# Editing a minibinder against 6-pyruvoyltetrahydropterin synthase

The target is 6-pyruvoyltetrahydropterin synthase from Saprolegniaceae, an enzyme of tetrahydrobiopterin synthesis.

Target sequence: MVSKPTDVYKVFVSKDYMKFNAAHFIAYKGFRERLHGHNYRLSVTIYGHSVGHDGYVLDLVRSRRARKICKELNEHFIVPIKSDVLTIVVDDTNVQLTTEDGQKFSFPKSDCSILPIVHSSAEELAIYISGRLIEEFTMNELQARNVFKLEISIAEAENQLASYERHLTYE

The site is a strand running from Thr87 to Val90, together with nearby loop residues that include Ile81, Lys82, Asp84 and Asp92. The binder is a 68-residue miniprotein whose fourth strand lies alongside this target strand.

Starting design: MRIERARARNRAGREHDFEFILERDGGRLYAYLLNIDSKRLVIRVVESEAEFEEAMRAYLEEYRQSPQ

The predicted pose of the binder on its target:
Amino acid sequence: MVSKPTDVYKVFVSKDYMKFNAAHFIAYKGFRERLHGHNYRLSVTIYGHSVGHDGYVLDLVRSRRARKICKELNEHFIVPIKSDVLTIVVDDTNVQLTTEDGQKFSFPKSDCSILPIVHSSAEELAIYISGRLIEEFTMNELQARNVFKLEISIAEAENQLASYERHLTYE
Amino acid sequence: MRIERARARNRAGREHDFEFILERDGGRLYAYLLNIDSKRLVIRVVESEAEFEEAMRAYLEEYRQSPQ
Repeated sequence: MVSKPTDVYKVFVSKDYMKFNAAHFIAYKGFRERLHGHNYRLSVTIYGHSVGHDGYVLDLVRSRRARKICKELNEHFIVPIKSDVLTIVVDDTNVQLTTEDGQKFSFPKSDCSILPIVHSSAEELAIYISGRLIEEFTMNELQARNVFKLEISIAEAENQLASYERHLTYE
Repeated sequence: MRIERARARNRAGREHDFEFILERDGGRLYAYLLNIDSKRLVIRVVESEAEFEEAMRAYLEEYRQSPQ
């Protein structure tokens, strides 16, 4: 079977292991949530123009890349290192956060996922995960597979879904 | 992006190297204050270069006063 240039293939992937339990709180000027957690669910939709010799647009499942990313987040406190209201101190043993009003948190560093995000919202987690998937697959593999878009969906609850579309541009 | 380096000695006579970075990202200025030897890193938003310079000075002085 030969794919035509105008063909679009859409592959939705959501496996049992594409989940992570994580603790967090949102903080912005004048406001801080109390510390809490979610059982996050991850879904990935892959858009491509062709099917490879193996019969896949892109093999997310056997490559275990989504599993790896979820494992890095699972059972962790999410540290938003780019926060504009938190002061964050990372040392050999702990991550410490000081809030706008002077409240303090300290977690063992091994319990933390330190992410380059401003807020630990589902929206920003989706953006982060899209970047991690691109790192794991590489732009070369994604280009070779004729993948032109990745959609990352994060659910904090059954009816609360945030989605991010990452459009891929190749040289 | 502005990168500064310094060296400081504490009360125990231990000399540590420091690296300070001021980075503009998303309309904000981020200060990264690193003690290279201890790997202690402080990250926060600052309002100006002057605040960054104050943060560097305070971080170095905190080390100079440390007993360890």

None of these binders has been made or tested, so all structures and binding effects are predictions. Each round edits the best design so far and is compared with it.

## The target loop and the paired strands

What does R28K, in the binder's third strand, do? Computed binding stays about the same. Arg28 rests against the target's Asp84 and forms a salt bridge with it, and Lys28 does likewise, suggesting that either positive side chain can serve. The starting design stays in place.

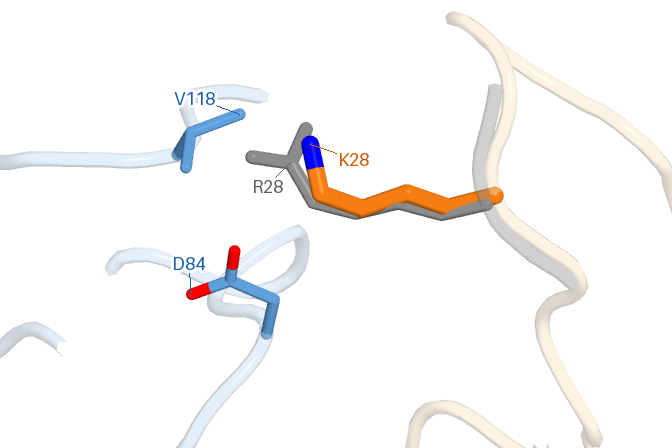
R28K near the target's Asp84 and Val118, with the old side chain gray, the new one orange and target residues blue. In every panel, a dashed line is a polar contact in that particular model; the discussion ignores those that don't recur across predictions.

How does I43E fare in the fourth strand? Computed binding drops sharply, and the edit is discarded. The binder's Ile43 sits against the target's Ile81 and makes a backbone hydrogen bond with Ile88. With glutamate, the complex cannot be modelled reliably, probably because a charge is costly in this hydrophobic spot.

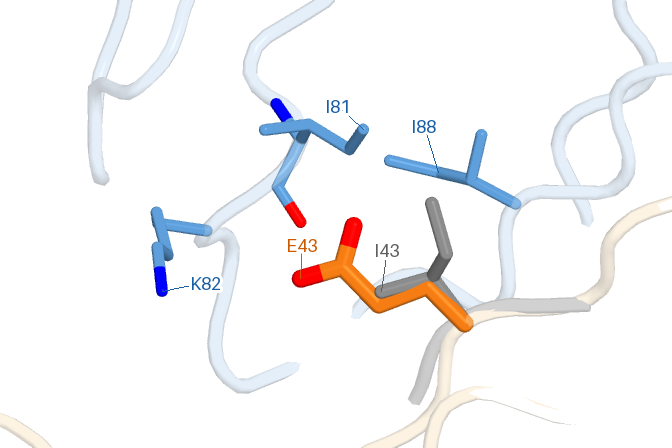
I43E, laid onto the earlier design's pose, with the target's Ile81, Lys82 and Ile88.

What happens with D25E in the second strand? Computed binding hardly moves, so Asp25 stays. Glu25 keeps the aspartate's salt bridge to the target's Lys82, while the binder's Glu23 loses its own. The longer acid may simply take over some of its neighbor's role.

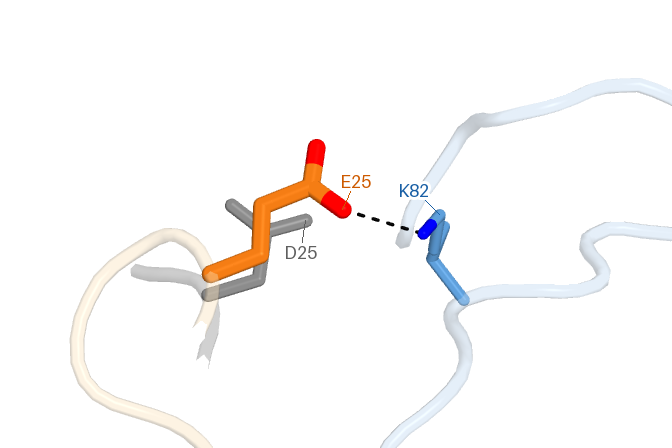
D25E beside the target's Lys82.

What about Y30I+L41H, in the third and fourth strands? Computed binding goes far down, and neither edit is kept. The binder's Tyr30 lies against the target's Lys82 and hydrogen-bonds to its backbone, while Leu41 pairs backbone to backbone with the target's Val90. The variant has no dependable placement. Losing the tyrosine hydroxyl or adding a polar ring could each be responsible.

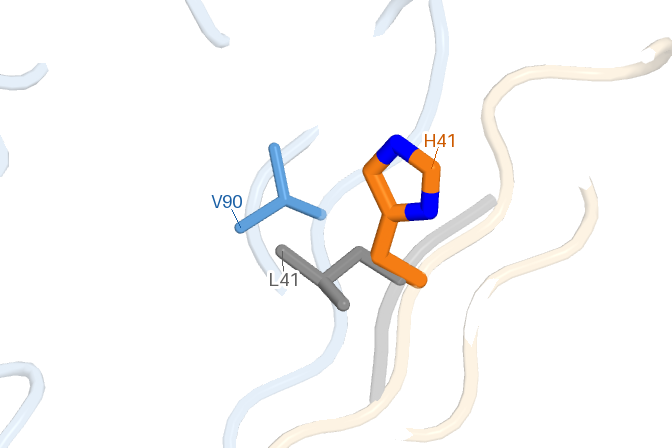
L41H, laid onto the earlier design's pose, next to the target's Val90.

How does L41F do at that same strand position? There is a large fall in computed binding, so leucine remains. Phe41 keeps the backbone bond to the target's Val90 and adds side-chain contact with it. However, the binder's Glu23 loses its salt bridge to Lys82, and Arg44 leaves the target's Thr87. The bulky ring may gain its local contact by shifting the rest of the interface.

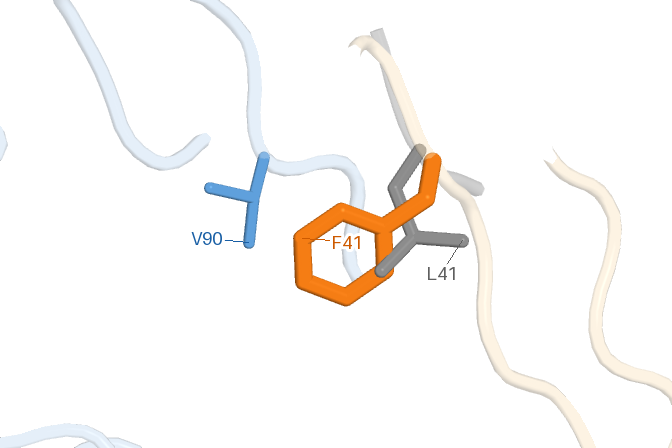
L41F next to the target's Val90.

## Around the target's Lys82 and Asp92

What follows from Y32T in the third strand? Computed binding goes down, and the edit is dropped. The binder's Tyr32 hydrogen-bonds to the target's Lys82, whereas Thr32 makes no lasting contact, presumably because its hydroxyl cannot reach. Also lost are Glu23's salt bridge to Lys82, Ile43's backbone bond to Ile88 and Arg44's contact with Thr87.

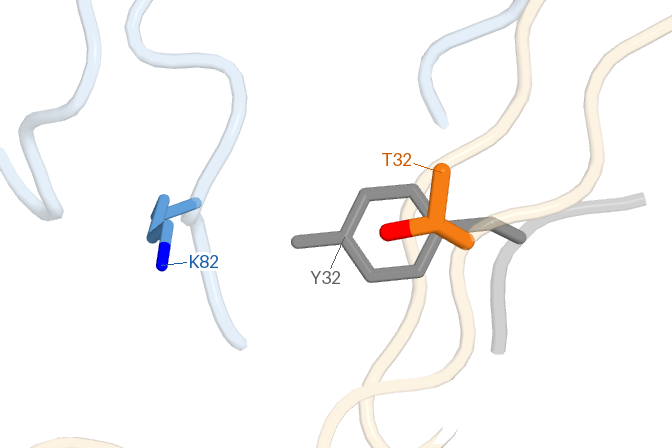
Y32T near the target's Lys82.

What is the effect of D25F? Computed binding falls steeply, so Asp25 stays. Phenylalanine cannot replace its salt bridge to the target's Lys82, and the binder's position becomes uncertain. Since glutamate is tolerated here, negative charge seems to matter more than exact length.

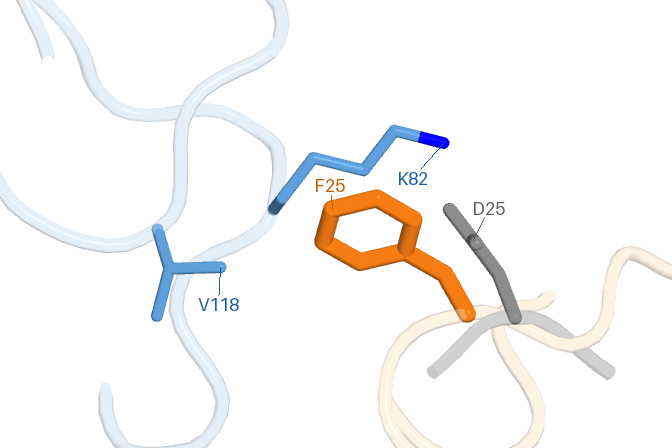
D25F with the target's Lys82 and Val118.

How does S38K+K39V fare, where a binder loop enters the fourth strand? The pair sends computed binding far down and is discarded. The binder's Ser38 only grazes the target's Asp92, and Lys39 lies loosely near Val90, Asp91 and Asp92. The variant yields no trustworthy complex. Moving the positive charge may matter, but such light contacts do not explain so large a loss.

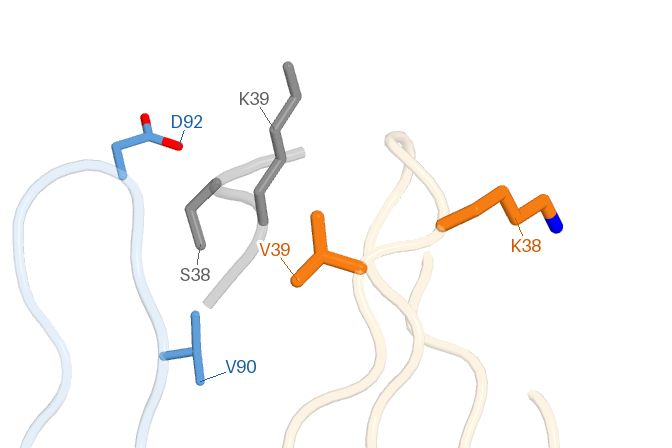
S38K+K39V, laid onto the earlier design's pose, with the target's Val90 and Asp92.

What does E23Y do in the second strand? Computed binding declines heavily, and Glu23 is retained. The glutamate forms a salt bridge with the target's Lys82, and with tyrosine no reliable arrangement emerges. Lost charge may be only part of the reason, since that bridge also disappears with D25E at no clear cost. The ring may fit poorly too.

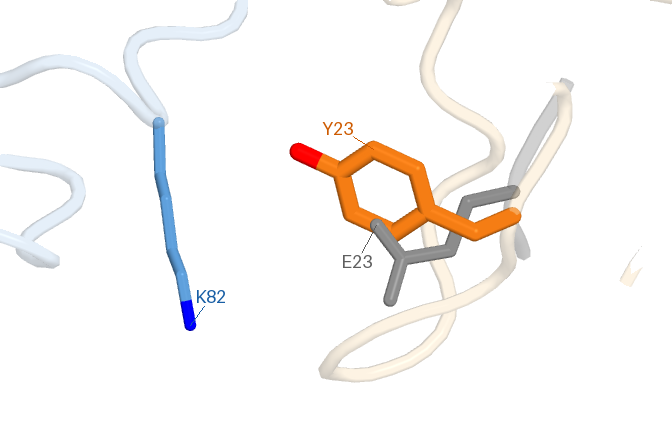
E23Y beside the target's Lys82.

## The fourth strand beside the target's Ile81 and Asp84

What comes of V45E? Computed binding goes down sharply, and the edit is set aside. The binder's Val45 rests against the target's Asp84, while the glutamate variant cannot be placed with confidence. Repulsion between neighboring acids is the likely cause.

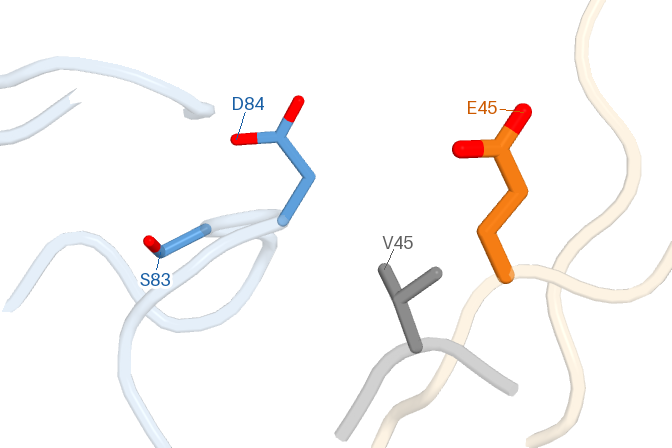
V45E near the target's Ser83 and Asp84.

And I43L? Computed binding again suffers a large drop, so Ile43 stays. With leucine, the model no longer reliably shows the contact with the target's Ile81 or the backbone pairing with Ile88. The two side chains are equally large and both hydrophobic, so shape probably matters. Isoleucine branches close to the backbone, which also suits a strand.

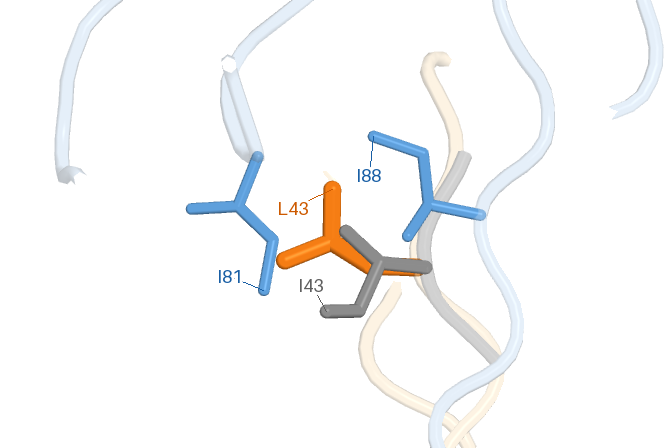
I43L with the target's Ile81 and Ile88.

What happens with V45R? Computed binding goes up by a large margin, making this the best design so far. Where valine merely rests against the target's Asp84, Arg45 forms a salt bridge with it. Together with the glutamate result, this suggests that position 45 responds to the aspartate's negative charge. Arg45 is carried forward.

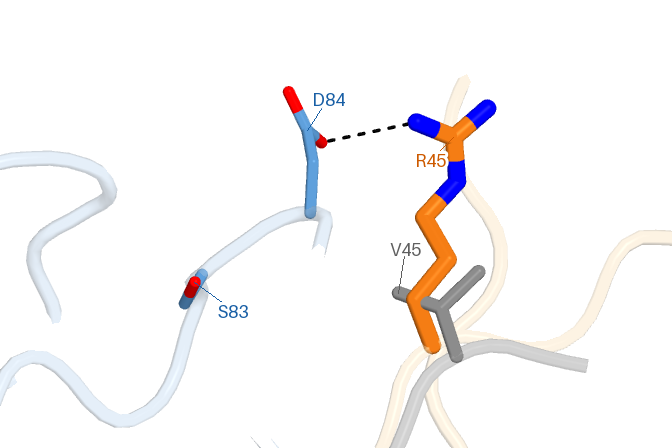
V45R near the target's Ser83 and Asp84.

## The binder's sheet and adjoining loop

How does Y32M+S38M perform? Computed binding goes down, and both edits are dropped. In the Arg45 design, the binder's Tyr32 only brushes the target's Ile81 and Lys82, and Ser38 brushes Asp92. Neither methionine holds a contact, although the binder's Lys39 now leans on Asp92 and Arg45 on Asp84. Removing the polar groups may hurt, but the two edits cannot be separated.

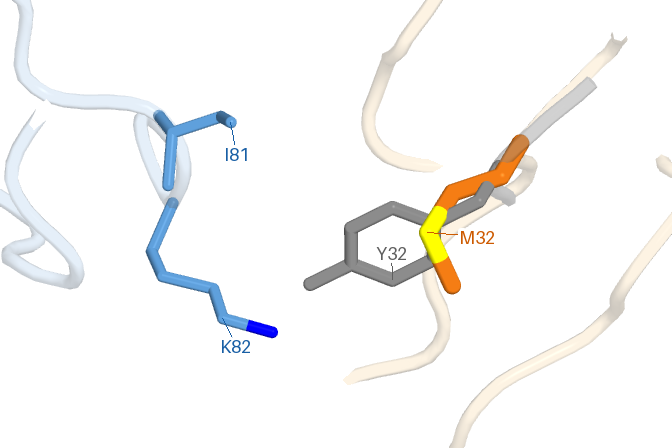
Y32M near the target's Ile81 and Lys82.

What about E19V+R28K, in the second and third strands? Computed binding goes up, and the pair is carried forward in the best design so far. Neither Glu19 nor Val19 has a stable contact with the target. Lys28 keeps the salt bridge to the target's Asp84 but gives up arginine's snug fit against it, which Arg45 now gains.

Valine may steady the binder's strand, or lysine may leave more room for Arg45. R28K alone makes no clear difference in the starting design, but neither edit is tried alone alongside Arg45, so the credit remains shared.

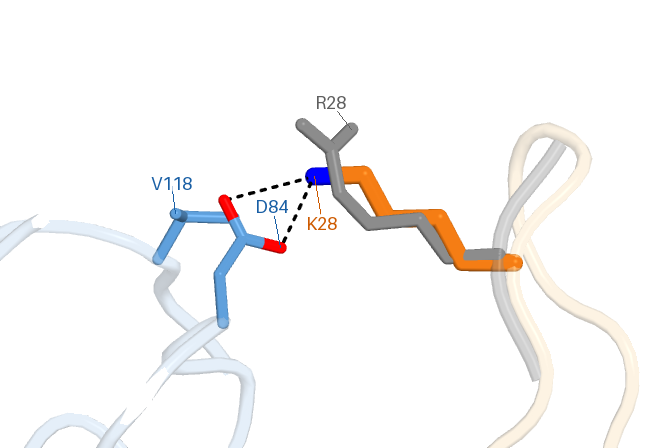
R28K with the target's Asp84 and Val118.

What does S38T+I43A do? A large loss of computed binding follows, and the pair is not kept. Thr38 lacks the serine's faint contact with the target's Asp92. Ala43 still meets the target's Ile81 and bonds to the backbone of Ile88, but the binder's Tyr30 and Tyr32 lose their hydrogen bonds to Lys82. A smaller side chain at 43 may let the interface shift, though S38T could contribute.

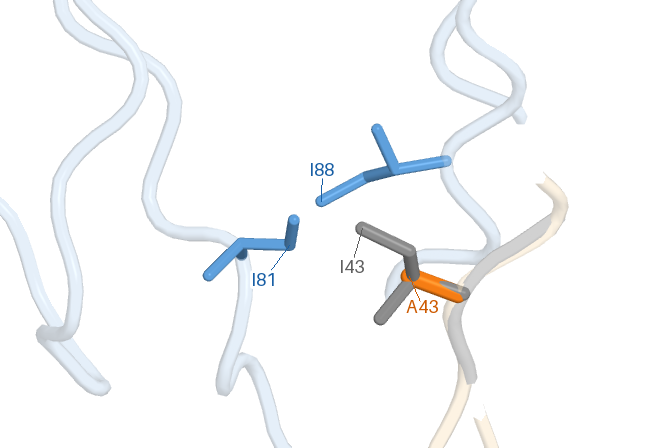
I43A with the target's Ile81 and Ile88.

## Along the target strand and its neighbors

How does Y32D+V42S fare? Computed binding goes far down, so neither edit stays. In the best design so far, the binder's Tyr32 hydrogen-bonds to the target's Lys82, and Val42 sits against the target's Val89. The variant has no convincing placement. Aspartate may be too short to replace tyrosine, and serine offers little hydrophobic surface, but their shares of the loss are unknown.

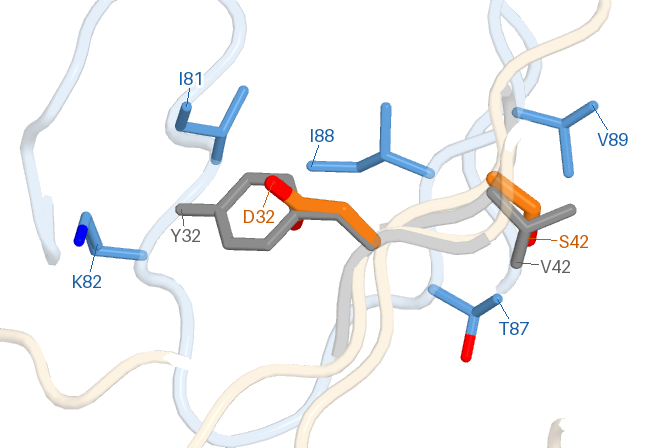
Y32D+V42S, laid onto the earlier design's pose, with the target's Ile81, Lys82 and Thr87 to Val89.

What is the result of L41A? Computed binding decreases, and Leu41 remains. Alanine preserves the backbone bond to the target's Val90, and the binder's Lys39 and Arg40 even gain contacts with Asp92 and Asp91, respectively. These contacts do not explain the decline. Since phenylalanine also does worse, leucine's intermediate size may best support the strand.

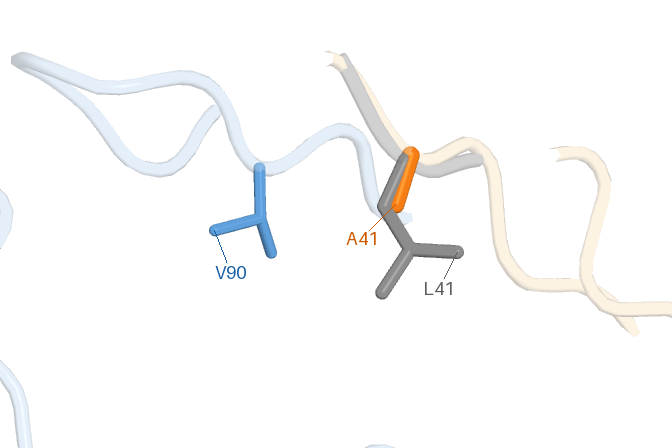
L41A next to the target's Val90.

What happens with V42H+R45L, both in the fourth strand? Computed binding plunges, and the edits are discarded. The binder's Val42 lies against the target's Val89, and Arg45 both touches Asp84 and pairs with its charge. The edited complex is too uncertain to read. Leucine cannot form that salt bridge, and histidine may suit Val89 poorly, so either could contribute.

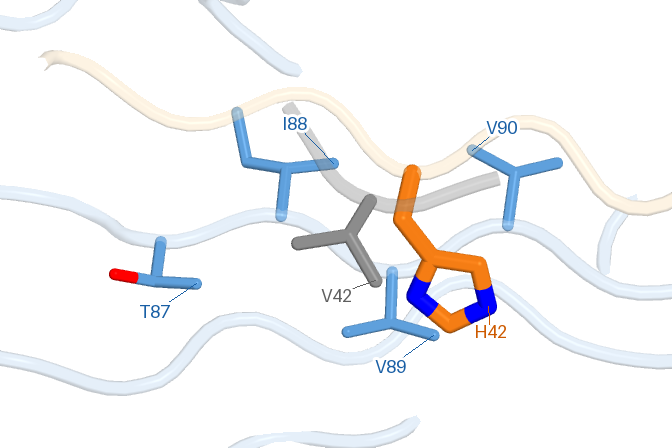
V42H, laid onto the earlier design's pose, with the target's Thr87 to Val90.

What does R40N do, earlier in that strand? Computed binding goes down, so Arg40 is kept. The arginine lies against the target's Val89, whereas Asn40 only skims Val89 and Val90, and the binder's Tyr32 loses its hydrogen bond to Lys82. Arginine's long hydrocarbon stem probably covers the valine better than a short amide can.

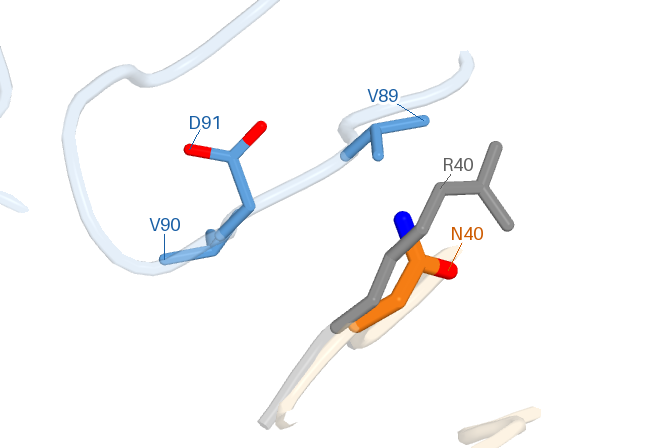
R40N with the target's Val89, Val90 and Asp91.

## What this target wants from a binder

The best design overall carries E19V+R28K+V45R. Its computed binding is far above that of the starting design, and its interface is modelled with confidence.

Final design: MRIERARARNRAGREHDFVFILERDGGKLYAYLLNIDSKRLVIRRVESEAEFEEAMRAYLEEYRQSPQ

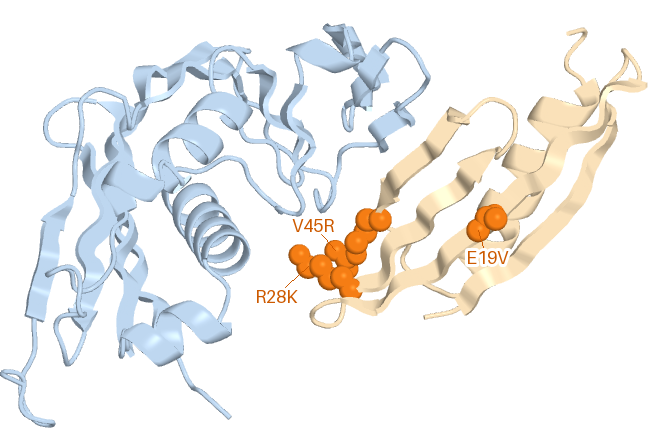
The whole final complex, with the target pale blue, the binder pale orange and side chains that differ from the start as orange spheres.

The predictions favor a binder strand that pairs with the target's Ile88 and Val90 through the backbones of positions 43 and 41. They prefer isoleucine at 43, against the target's Ile81, and a medium-sized leucine at 41. The binder's Arg40 and Val42 cover the target's Val89, and Arg44 rests on Thr87. Val42 is changed only in pairs, however, and Arg44 is never varied.

At the target loop, the predictions favor complementary charges. The target's Lys82 is met by acids at binder positions 23 and 25, with either acid acceptable at 25, and by long hydrogen-bonding tyrosines at 30 and 32, though 30 is never edited alone. The target's Asp84 is met by arginine at 45, the clearest single gain in computed binding, and by a positive side chain at 28, where lysine is favored in combination with Val19.

The predictions argue against an acid at 43 or 45, aromatic rings at 23, 25 or 41, and short side chains at 32, 40 or 41. Even swapping isoleucine for leucine at 43 is predicted to be costly, so shape deserves as much attention as charge.